A nanobody against a DUF1462 domain-containing protein from Brochothrix

The starting design was a 122-residue nanobody (VHH), modelled against a DUF1462 domain-containing protein from Brochothrix, or possibly one domain of it. All structures and effects on binding came from computational prediction, and none was measured.

Target sequence: MKKNVDFFVYGATILCPSCVNMPSSKDTEEWLRAAIGRKFPDQLFSVTYIDIYSPPEDDIHLNMAHQIIEEDLFYPVVVVDNEILTEGQPRLKKVYRYMEDNGYTPVSRKKENVI

Starting nanobody: EVQLQASGGGFVQPGGSLRLSCAASGATFSTGNMGWFRQAPGKEREFVSAISLRRANRHYYADSVKGRFTISRDNSKNTVYLQMNSLRAEDTATYYCAWMPGGGVGGEVEYWGQGTQVTVSS

Structure prediction before any mutation:
């Protein structure tokens, strides 16, 4: 493993007292973190939620948030290495492939390395 | 003040087609997105499709309807359409039109329309 992979999930949270129970972009960030952790145990990575209407003042996140708003991208938007990996509903296969391409070792369905 | 009026629902056999319309009134929407959600009895409301009001080539479909449903808009009106082809029993639901300030597929909706019923049955 050569570097820690850092995912950013960009989205928006709108407070709505009458909104129905549907997954938010923040829920997607939490779900994604859990899924990656189960697939690649004991290997450091991060998933961070960015609100596109209140992004950190760092230029990279400001520019990505602006792009999502200006280009009407559908969120949640998953970003890694300053590039959009997925737009809209996340696709775990793309996330897992990215992790494997970056030296992460996935757990097998049967624990092949269990002694 | 702002109203979204959905129409075009009905009863259809499996394999059939319906076209839903959503007309916006009370404001002119030139930004954000309009789209469709659906809710079957006993289930949570789920995203179906959306189209950008500023960039009409920007659209998005849930995987369950991709290839069968087409969203479009009338450039001369505040109206969005959902063409539903190859309908299946599992498409039976109340369909709600929505306006979203952004492109959130997770239900970040500011205005909801009244529902229109779609029933797909033999």
């Amino acid at each position: 493993m050569k570097k820690n992979v850092d995912f950013f999930v960009y989205g928006a949270t709108i407070l709505c007292p009458s909104c129905v129970n549907m997954p938010s972009s923040k829920d997607t960030e939490e779900w994604l973190r859990a899924a990656i952790g189960r697939k690649f145990p004991d290997q450091l990575f991060s998933v961070t939620y960015i609100d596109i209407y209140s992004p950190p003042e760092d230029d990279i996140h400001l520019n990505m948030a602006h792009q999502i708003i200006e280009e009407d991208l559908f969120y949640p938007v998953v970003v890694v290495d300053n590039e959009i990996l997925t737009e809209g509903q996340p696709r775990l296969k793309k996330v897992y492939r990215y992790m494997e391409d970056n030296g992460y070792t996935p757990v097998s369905r049967k624990k092949e390395n269990v002694i | 003040e702002v109203q979204l009026q959905a129409s075009g629902g009905g009863f259809v056999q499996p394999g059939g087609s319906l076209r839903l319309s959503c007309a916006a009134s009370g404001a002119t929407f030139s930004t954000g997105n309009m789209g469709w959600f659906r809710q079957a009895p006993g289930k949570e409301r789920e995203f179906v499709s959306a189209i950008s009001l500023r960039r009409a080539n920007r659209h998005y479909y849930a995987d369950s309807v991709k290839g069968r449903f087409t969203i479009s808009r009338d450039n001369s009106k505040n109206t969005v359409y959902l063409q539903m082809n190859s309908l299946r029993a599992e498409d039976t639901a109340t369909y709600y039109c929505a306006w979203m300030p952004g492109g959130g597929v997770g239900g970040e909706v500011e205005y909801w329309g009244q529902g229109t019923q779609v029933t797909v049955s033999s």

Numbering ran sequentially along each chain, not by an antibody scheme. The nanobody sat mainly on target loops. In CDR2, Ser52, Arg54 and Arg55 engaged the target's acidic stretch from Ile69 to Asp72, while Arg58 formed a salt bridge with target Glu87. In CDR3, Gly103 and Val105 made backbone hydrogen bonds with target Tyr75, Val105 packed against target Phe74 and Gly88, and Glu108 hydrogen-bonded to target Ser25. Framework residues covered target Met22 and reached target Arg91. Each trial was compared with its parent, the best design up to that point.

Trial 1. Against the parent, P101L was predicted to give a better binder. In CDR3, Pro101 had rested against target Ile14. Leucine kept that hydrophobic contact and added a hydrogen bond from its backbone to target Tyr75, while binder Asn33 traded packing on target Phe74 for a hydrogen bond to target Asp72. A longer side chain and release from proline's rigid ring may both have helped. The substitution was carried forward.

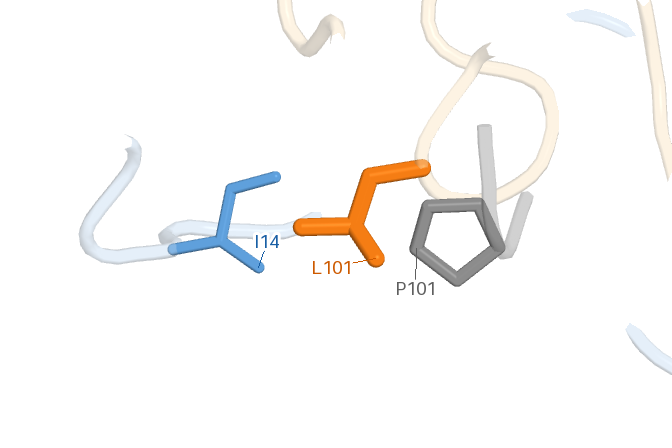
P101L beside target Ile14, with the old side chain gray, the new one orange and target residues blue. In every panel, a dashed line is a polar contact in that particular model; the discussion ignores those that don't recur across predictions.

Trial 2. Given E108D, the model expected greatly diminished binding. Glu108 in CDR3 had packed against target Ile14 and hydrogen-bonded to the backbone of target Ser25, but the variant could not be placed reliably. Aspartate keeps the charge and is one methylene shorter, so it may have lacked the reach in this loop. The parent stayed.

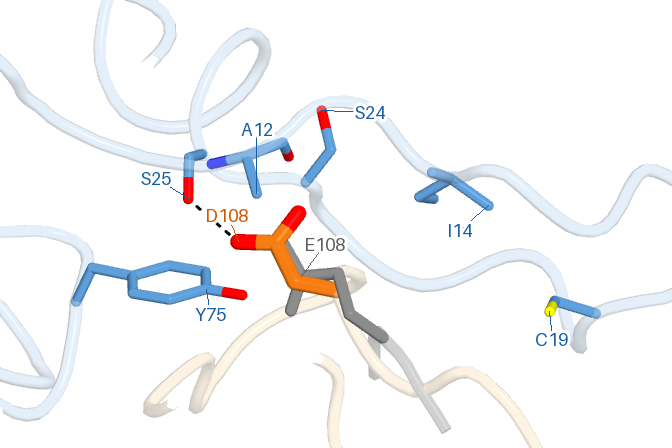
E108D with target Ile14, Ser24, Ser25 and Tyr75.

Trial 3. For L101R, predicted binding was about unchanged. Arginine gave up leucine's contact with target Ile14 and its backbone bond to target Tyr75, lying against target Tyr53 instead. Arginine's flat guanidinium group suits aromatic neighbors, so the new contact may have offset the losses. Leucine was retained.

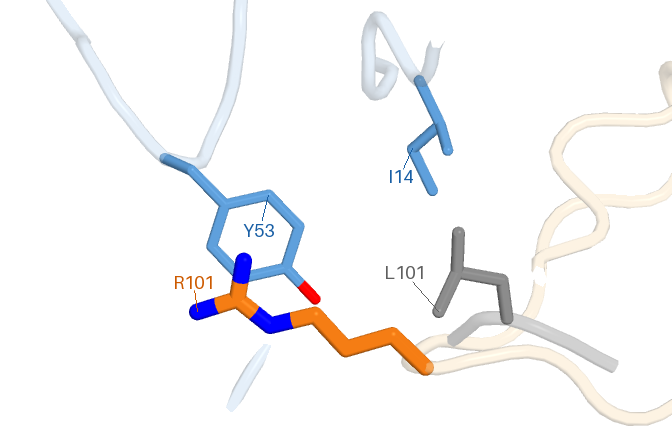
L101R with target Ile14 and Tyr53.

Trial 4. The computed result for G104S was weaker binding. Gly104 in CDR3 had only grazed target Tyr75, and serine packed against it. That added contact did not explain the decline, although serine may have restricted the backbone while offering little nonpolar surface in return. It was dropped.

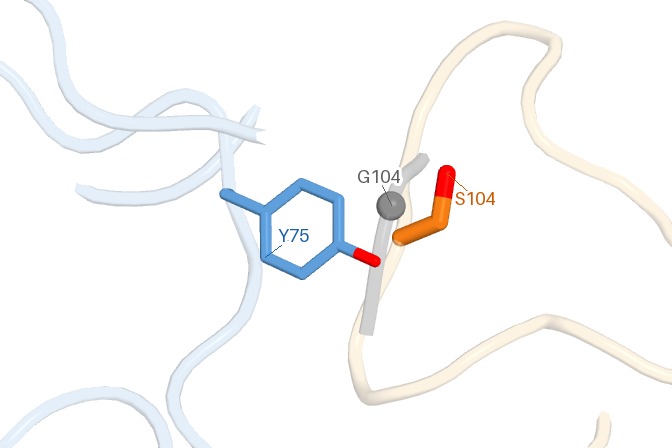
G104S beside target Tyr75.

Trial 5. Following G106V, predicted affinity decreased. Gly106 in CDR3 had lightly brushed target Met22, Pro23, Ser24 and Tyr75. Valine packed against Met22, but framework Phe37 lost its own contact with that residue, and binder Arg45 and Ser52 lost packing on target Val20 and Asp72. The branched side chain seemed to displace existing contacts, and glycine was kept.

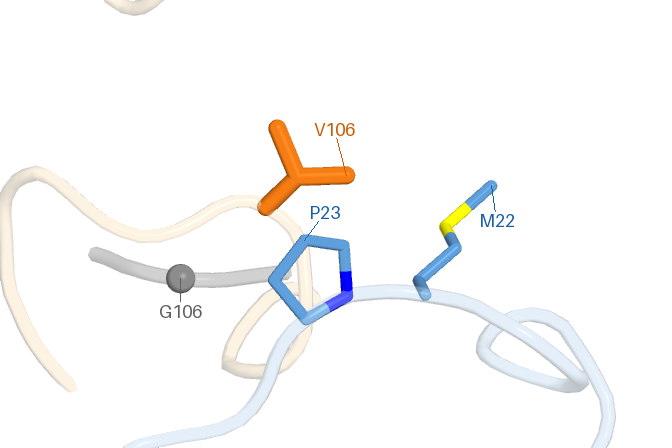
G106V with target Met22 and Pro23.

Trial 6. Against the parent, R58N/G103A/E110D was predicted to give a far poorer binder, with no dependable pose. Arg58 in CDR2 had hydrogen-bonded to the backbone of target Glu71 and Asp72, packed on target Leu73 and Phe74, and paired with target Glu87. Asparagine lacks both the length and the charge for that role. However, binder Gly103 and Glu110 had also made backbone bonds, to target Tyr75 and Ser18, so no single substitution could be blamed. All were discarded.

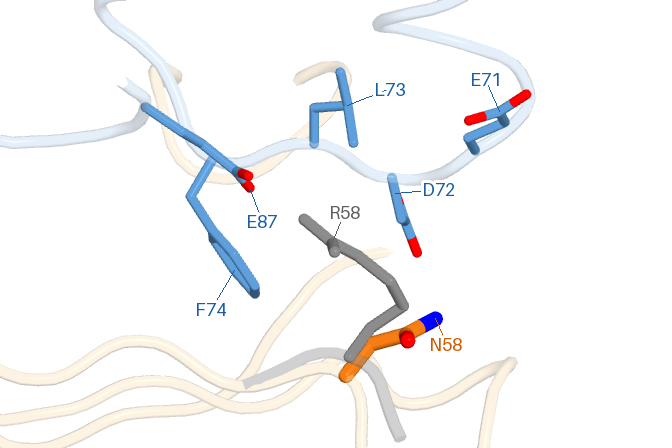
R58N laid onto the parent's pose, with target Glu71, Asp72, Leu73, Phe74 and Glu87.

Trial 7. Given R54L, the model expected sharply diminished binding. Arg54 in CDR2 had formed a salt bridge with target Asp72 and hydrogen bonds to the backbone of target Ile69 and Glu70, at the end of a helix. Exposed carbonyls and a carboxylate suit a positively charged hydrogen-bond donor. Leucine could serve neither, which probably explained why no convincing complex emerged. Arginine stayed.

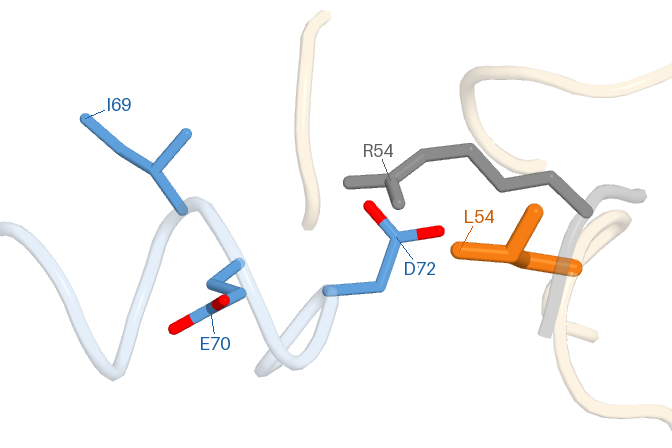
R54L with target Ile69, Glu70 and Asp72.

Trial 8. For L101A, predicted binding was weakened. Alanine scarcely reached target Ile14 or Tyr75, and binder Asn33 and Arg54 lost hydrogen bonds to target Asp72 and Glu70. Since leucine and arginine both outperformed alanine and proline, position 101 appeared to benefit from a side chain long enough to lie along the target. Leucine remained.

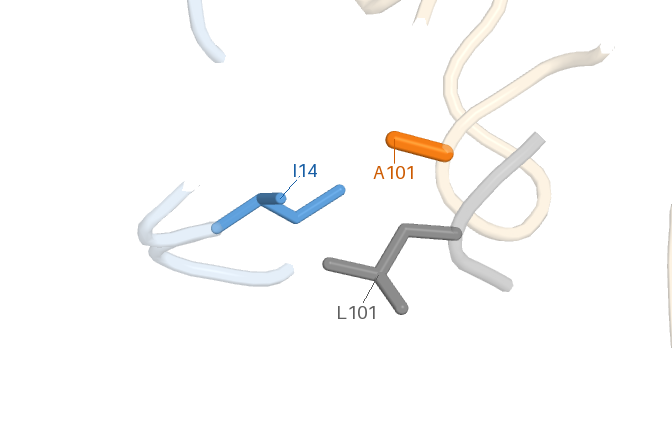
L101A beside target Ile14.

Trial 9. The computed result for G103Y was much weaker binding, and the model found no trustworthy placement. Gly103 had paired backbone to backbone with target Tyr75. Such a close approach plausibly left little room for an aromatic ring, or required backbone angles that glycine adopts most easily. The parent was kept.

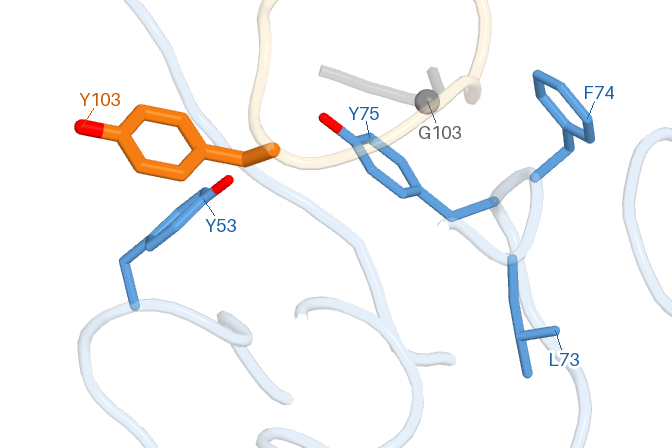
G103Y laid onto the parent's pose, with target Tyr53, Leu73, Phe74 and Tyr75.

Trial 10. Following G103E/G106E/G107N, predicted affinity fell steeply, and the binding mode became uncertain. Gly103 had bonded to target Tyr75, while Gly106 and Gly107 had skimmed the surface around target Met22. Replacing them may have stiffened CDR3 and brought negative charge near the target's acidic stretch, but the effects could not be separated. None was kept.

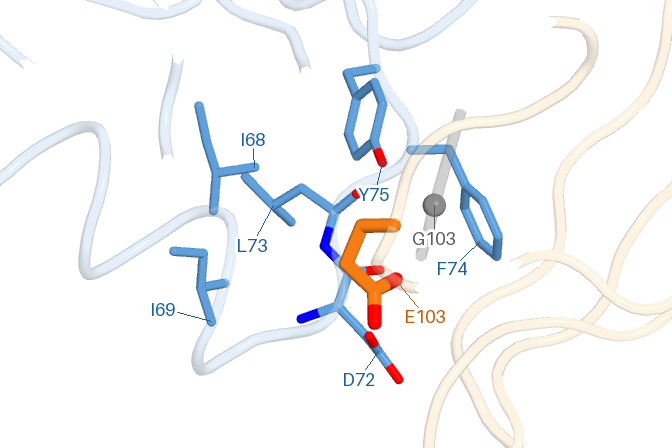
G103E laid onto the parent's pose, with target Ile69, Asp72, Leu73, Phe74 and Tyr75.

Trial 11. Against the parent, G103K was predicted to give a poorer binder. Lysine preserved glycine's backbone pairing with target Tyr75, packed along the adjoining loop and formed a salt bridge with target Asp72. Meanwhile, binder Asn33 and Ser52 lost contacts with that same aspartate. Flexibility and complementary charge perhaps let lysine fit, but at the expense of its neighbors. Glycine stayed.

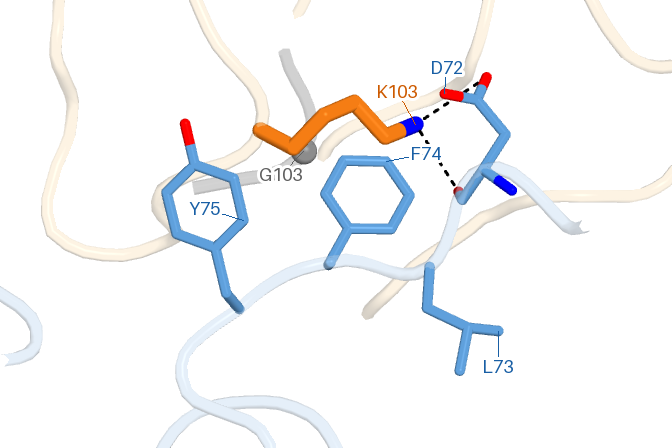
G103K with target Asp72, Leu73, Phe74 and Tyr75.

Trial 12. Given R55I/G103W/G104Y, the model expected severely diminished binding and could not settle on a pose. Arg55 had hydrogen-bonded to the backbone of target Glu70, which isoleucine's side chain cannot do. Large rings also replaced both glycines beside target Tyr75. The earlier G103Y result made tryptophan a suspect, without isolating it. The set was discarded.

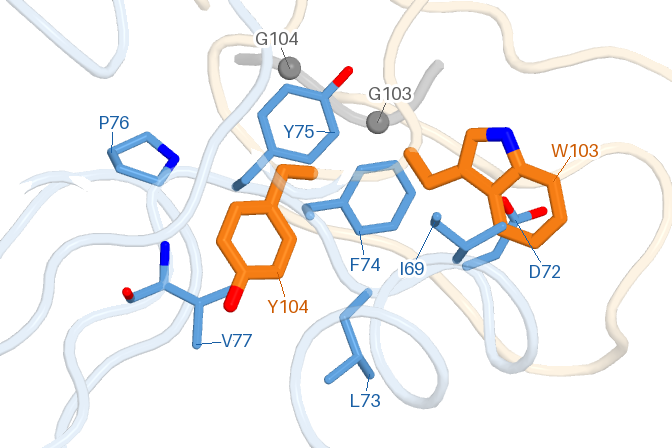
G103W/G104Y laid onto the parent's pose, with target Asp72, Leu73, Phe74, Tyr75 and Pro76.

Trial 13. For N33K/G106L/E108D, predicted binding was weakened. In CDR1, Lys33 replaced asparagine's hydrogen bond to target Asp72 with a salt bridge and a bond to its backbone, but binder Arg54 lost its own salt bridge there, suggesting competition. Leu106, like the glycine before it, made only glancing contact. Asp108 left target Ile14 and Ser25 and merely brushed target Leu15, Cys16 and Cys19. Individual contributions were unclear, and the parent stood.

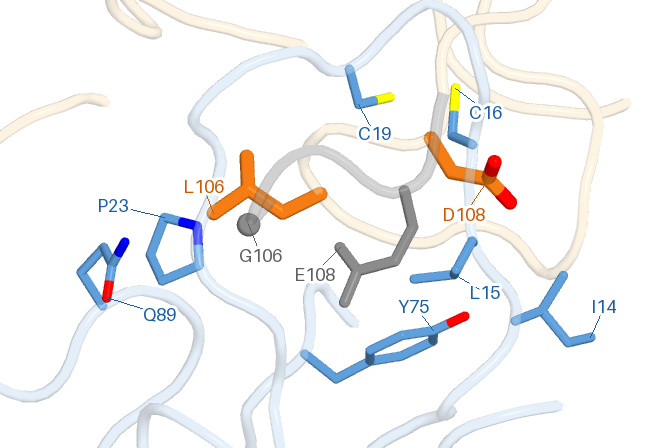
G106L/E108D with target Ile14, Leu15, Cys16, Cys19, Tyr75 and Gln89.

Trial 14. The computed result for L101R/G104L/V105L was tighter binding. Arg101 packed against target Tyr53 as well as Ile14. Leu104, in place of a glycine that had hardly touched the target, took over Val105's packing on target Phe74 and Gly88 and its backbone pairing with target Tyr75. Leu105 moved to target Pro23, Ser24 and Pro76. Binder Gly102 and Gly107 gained backbone bonds to target Tyr75 and Pro23, respectively, although some framework packing was lost.

CDR3 thus appeared to have slipped by one residue, letting both leucines cover nonpolar surface. L101R alone had been neutral and neither leucine was tested separately, so the gain belonged to the combination, which became the parent.

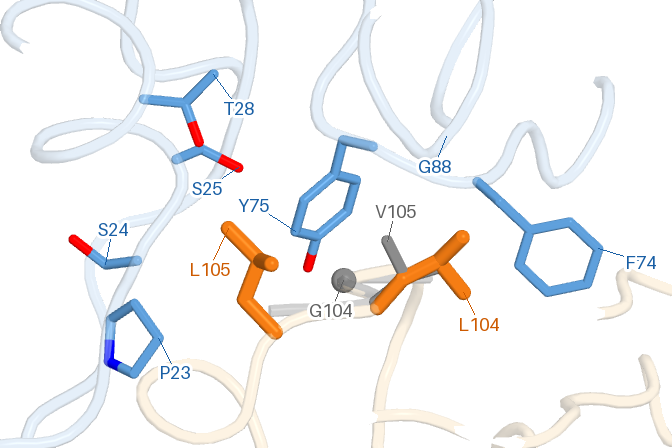
G104L/V105L with target Pro23, Ser24, Phe74, Tyr75 and Gly88.

Trial 15. Following I51N/S52T/G103N, predicted affinity dropped sharply, with no reliable pose. In CDR2, Ile51 had only grazed target Phe74, while Ser52 had hydrogen-bonded to target Asp72. Gly103 still bonded to target Tyr75 through its backbone. Threonine retains a hydroxyl but adds bulk, and either asparagine might have disturbed its loop. The cause was unresolved, and nothing was carried forward.

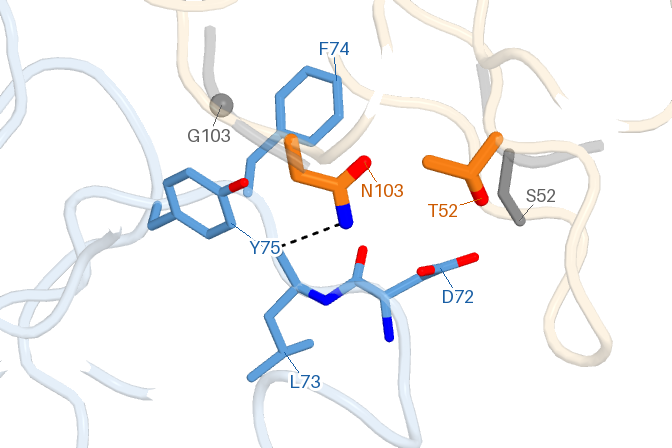
S52T/G103N with target Asp72, Leu73, Phe74 and Tyr75.

Trial 16. Against the parent, G103N alone was predicted to give a far poorer binder, again without a credible placement. This substitution was therefore enough to account for the preceding result. Even in the rearranged loop, the position beside target Tyr75 seemed to need glycine's small size or flexibility, and glycine was kept.

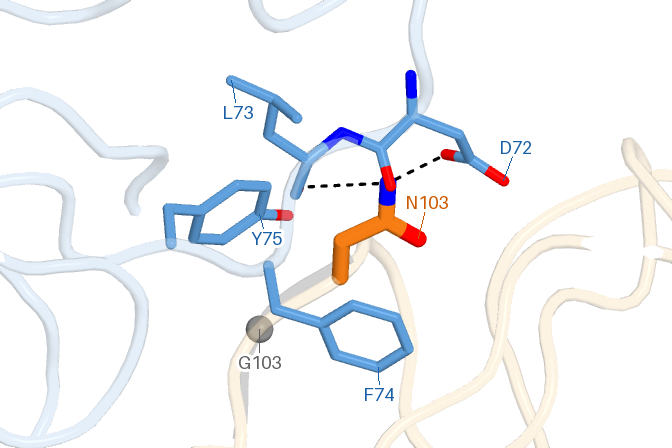
G103N with target Asp72, Leu73, Phe74 and Tyr75.

Trial 17. Given E108D, the model expected improved binding. Aspartate kept glutamate's hydrogen bonds to the backbone and side chain of target Ser25 and its packing on target Ser24 and Ser25, while losing contact with target Tyr75. Binder Arg58 gained a bond to the backbone of target Glu71, though a few other contacts lapsed. The same substitution had been very damaging in trial 2, so the rearranged CDR3 had probably brought a shorter acid within comfortable reach of Ser25. It was carried forward.

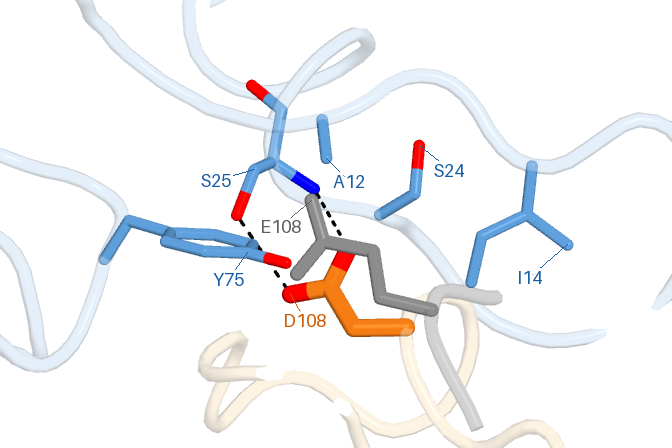
E108D with target Ile14, Ser24, Ser25 and Tyr75.

The best design overall carried P101R/G104L/V105L/E108D. It was predicted to bind far better than the starting nanobody, although its modelled interface was only moderately certain.

Final nanobody: EVQLQASGGGFVQPGGSLRLSCAASGATFSTGNMGWFRQAPGKEREFVSAISLRRANRHYYADSVKGRFTISRDNSKNTVYLQMNSLRAEDTATYYCAWMRGGLLGGDVEYWGQGTQVTVSS

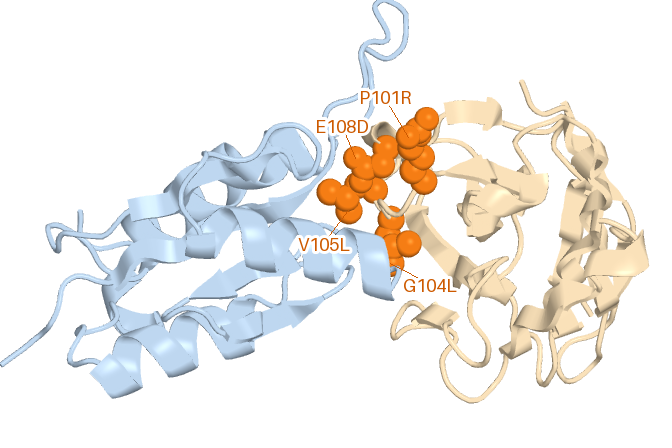
The final complex, with the target pale blue, the binder pale orange and side chains differing from the start as orange spheres.

The predictions favored a binder that met the target's acidic stretch with positively charged hydrogen-bond donors. Arg54 had the clearest support, while Arg55 and Arg58 made persistent contacts but were replaced only in combinations. Framework Tyr60, Asp63 and Trp112 held target Gln89, Arg91 and Met22 and were never varied.

In CDR3, the predictions favored backbone pairing with target Tyr75, a long side chain at 101, glycine at 103, and leucines together at 104 and 105, against target Phe74 and Pro76. Position 108 suited an acid able to reach target Ser25, with the preferred length depending on the rest of the loop. They argued against any tested side chain at 103, a hydrophobic replacement for Arg54, added bulk at 106, and extra lysines competing for target Asp72.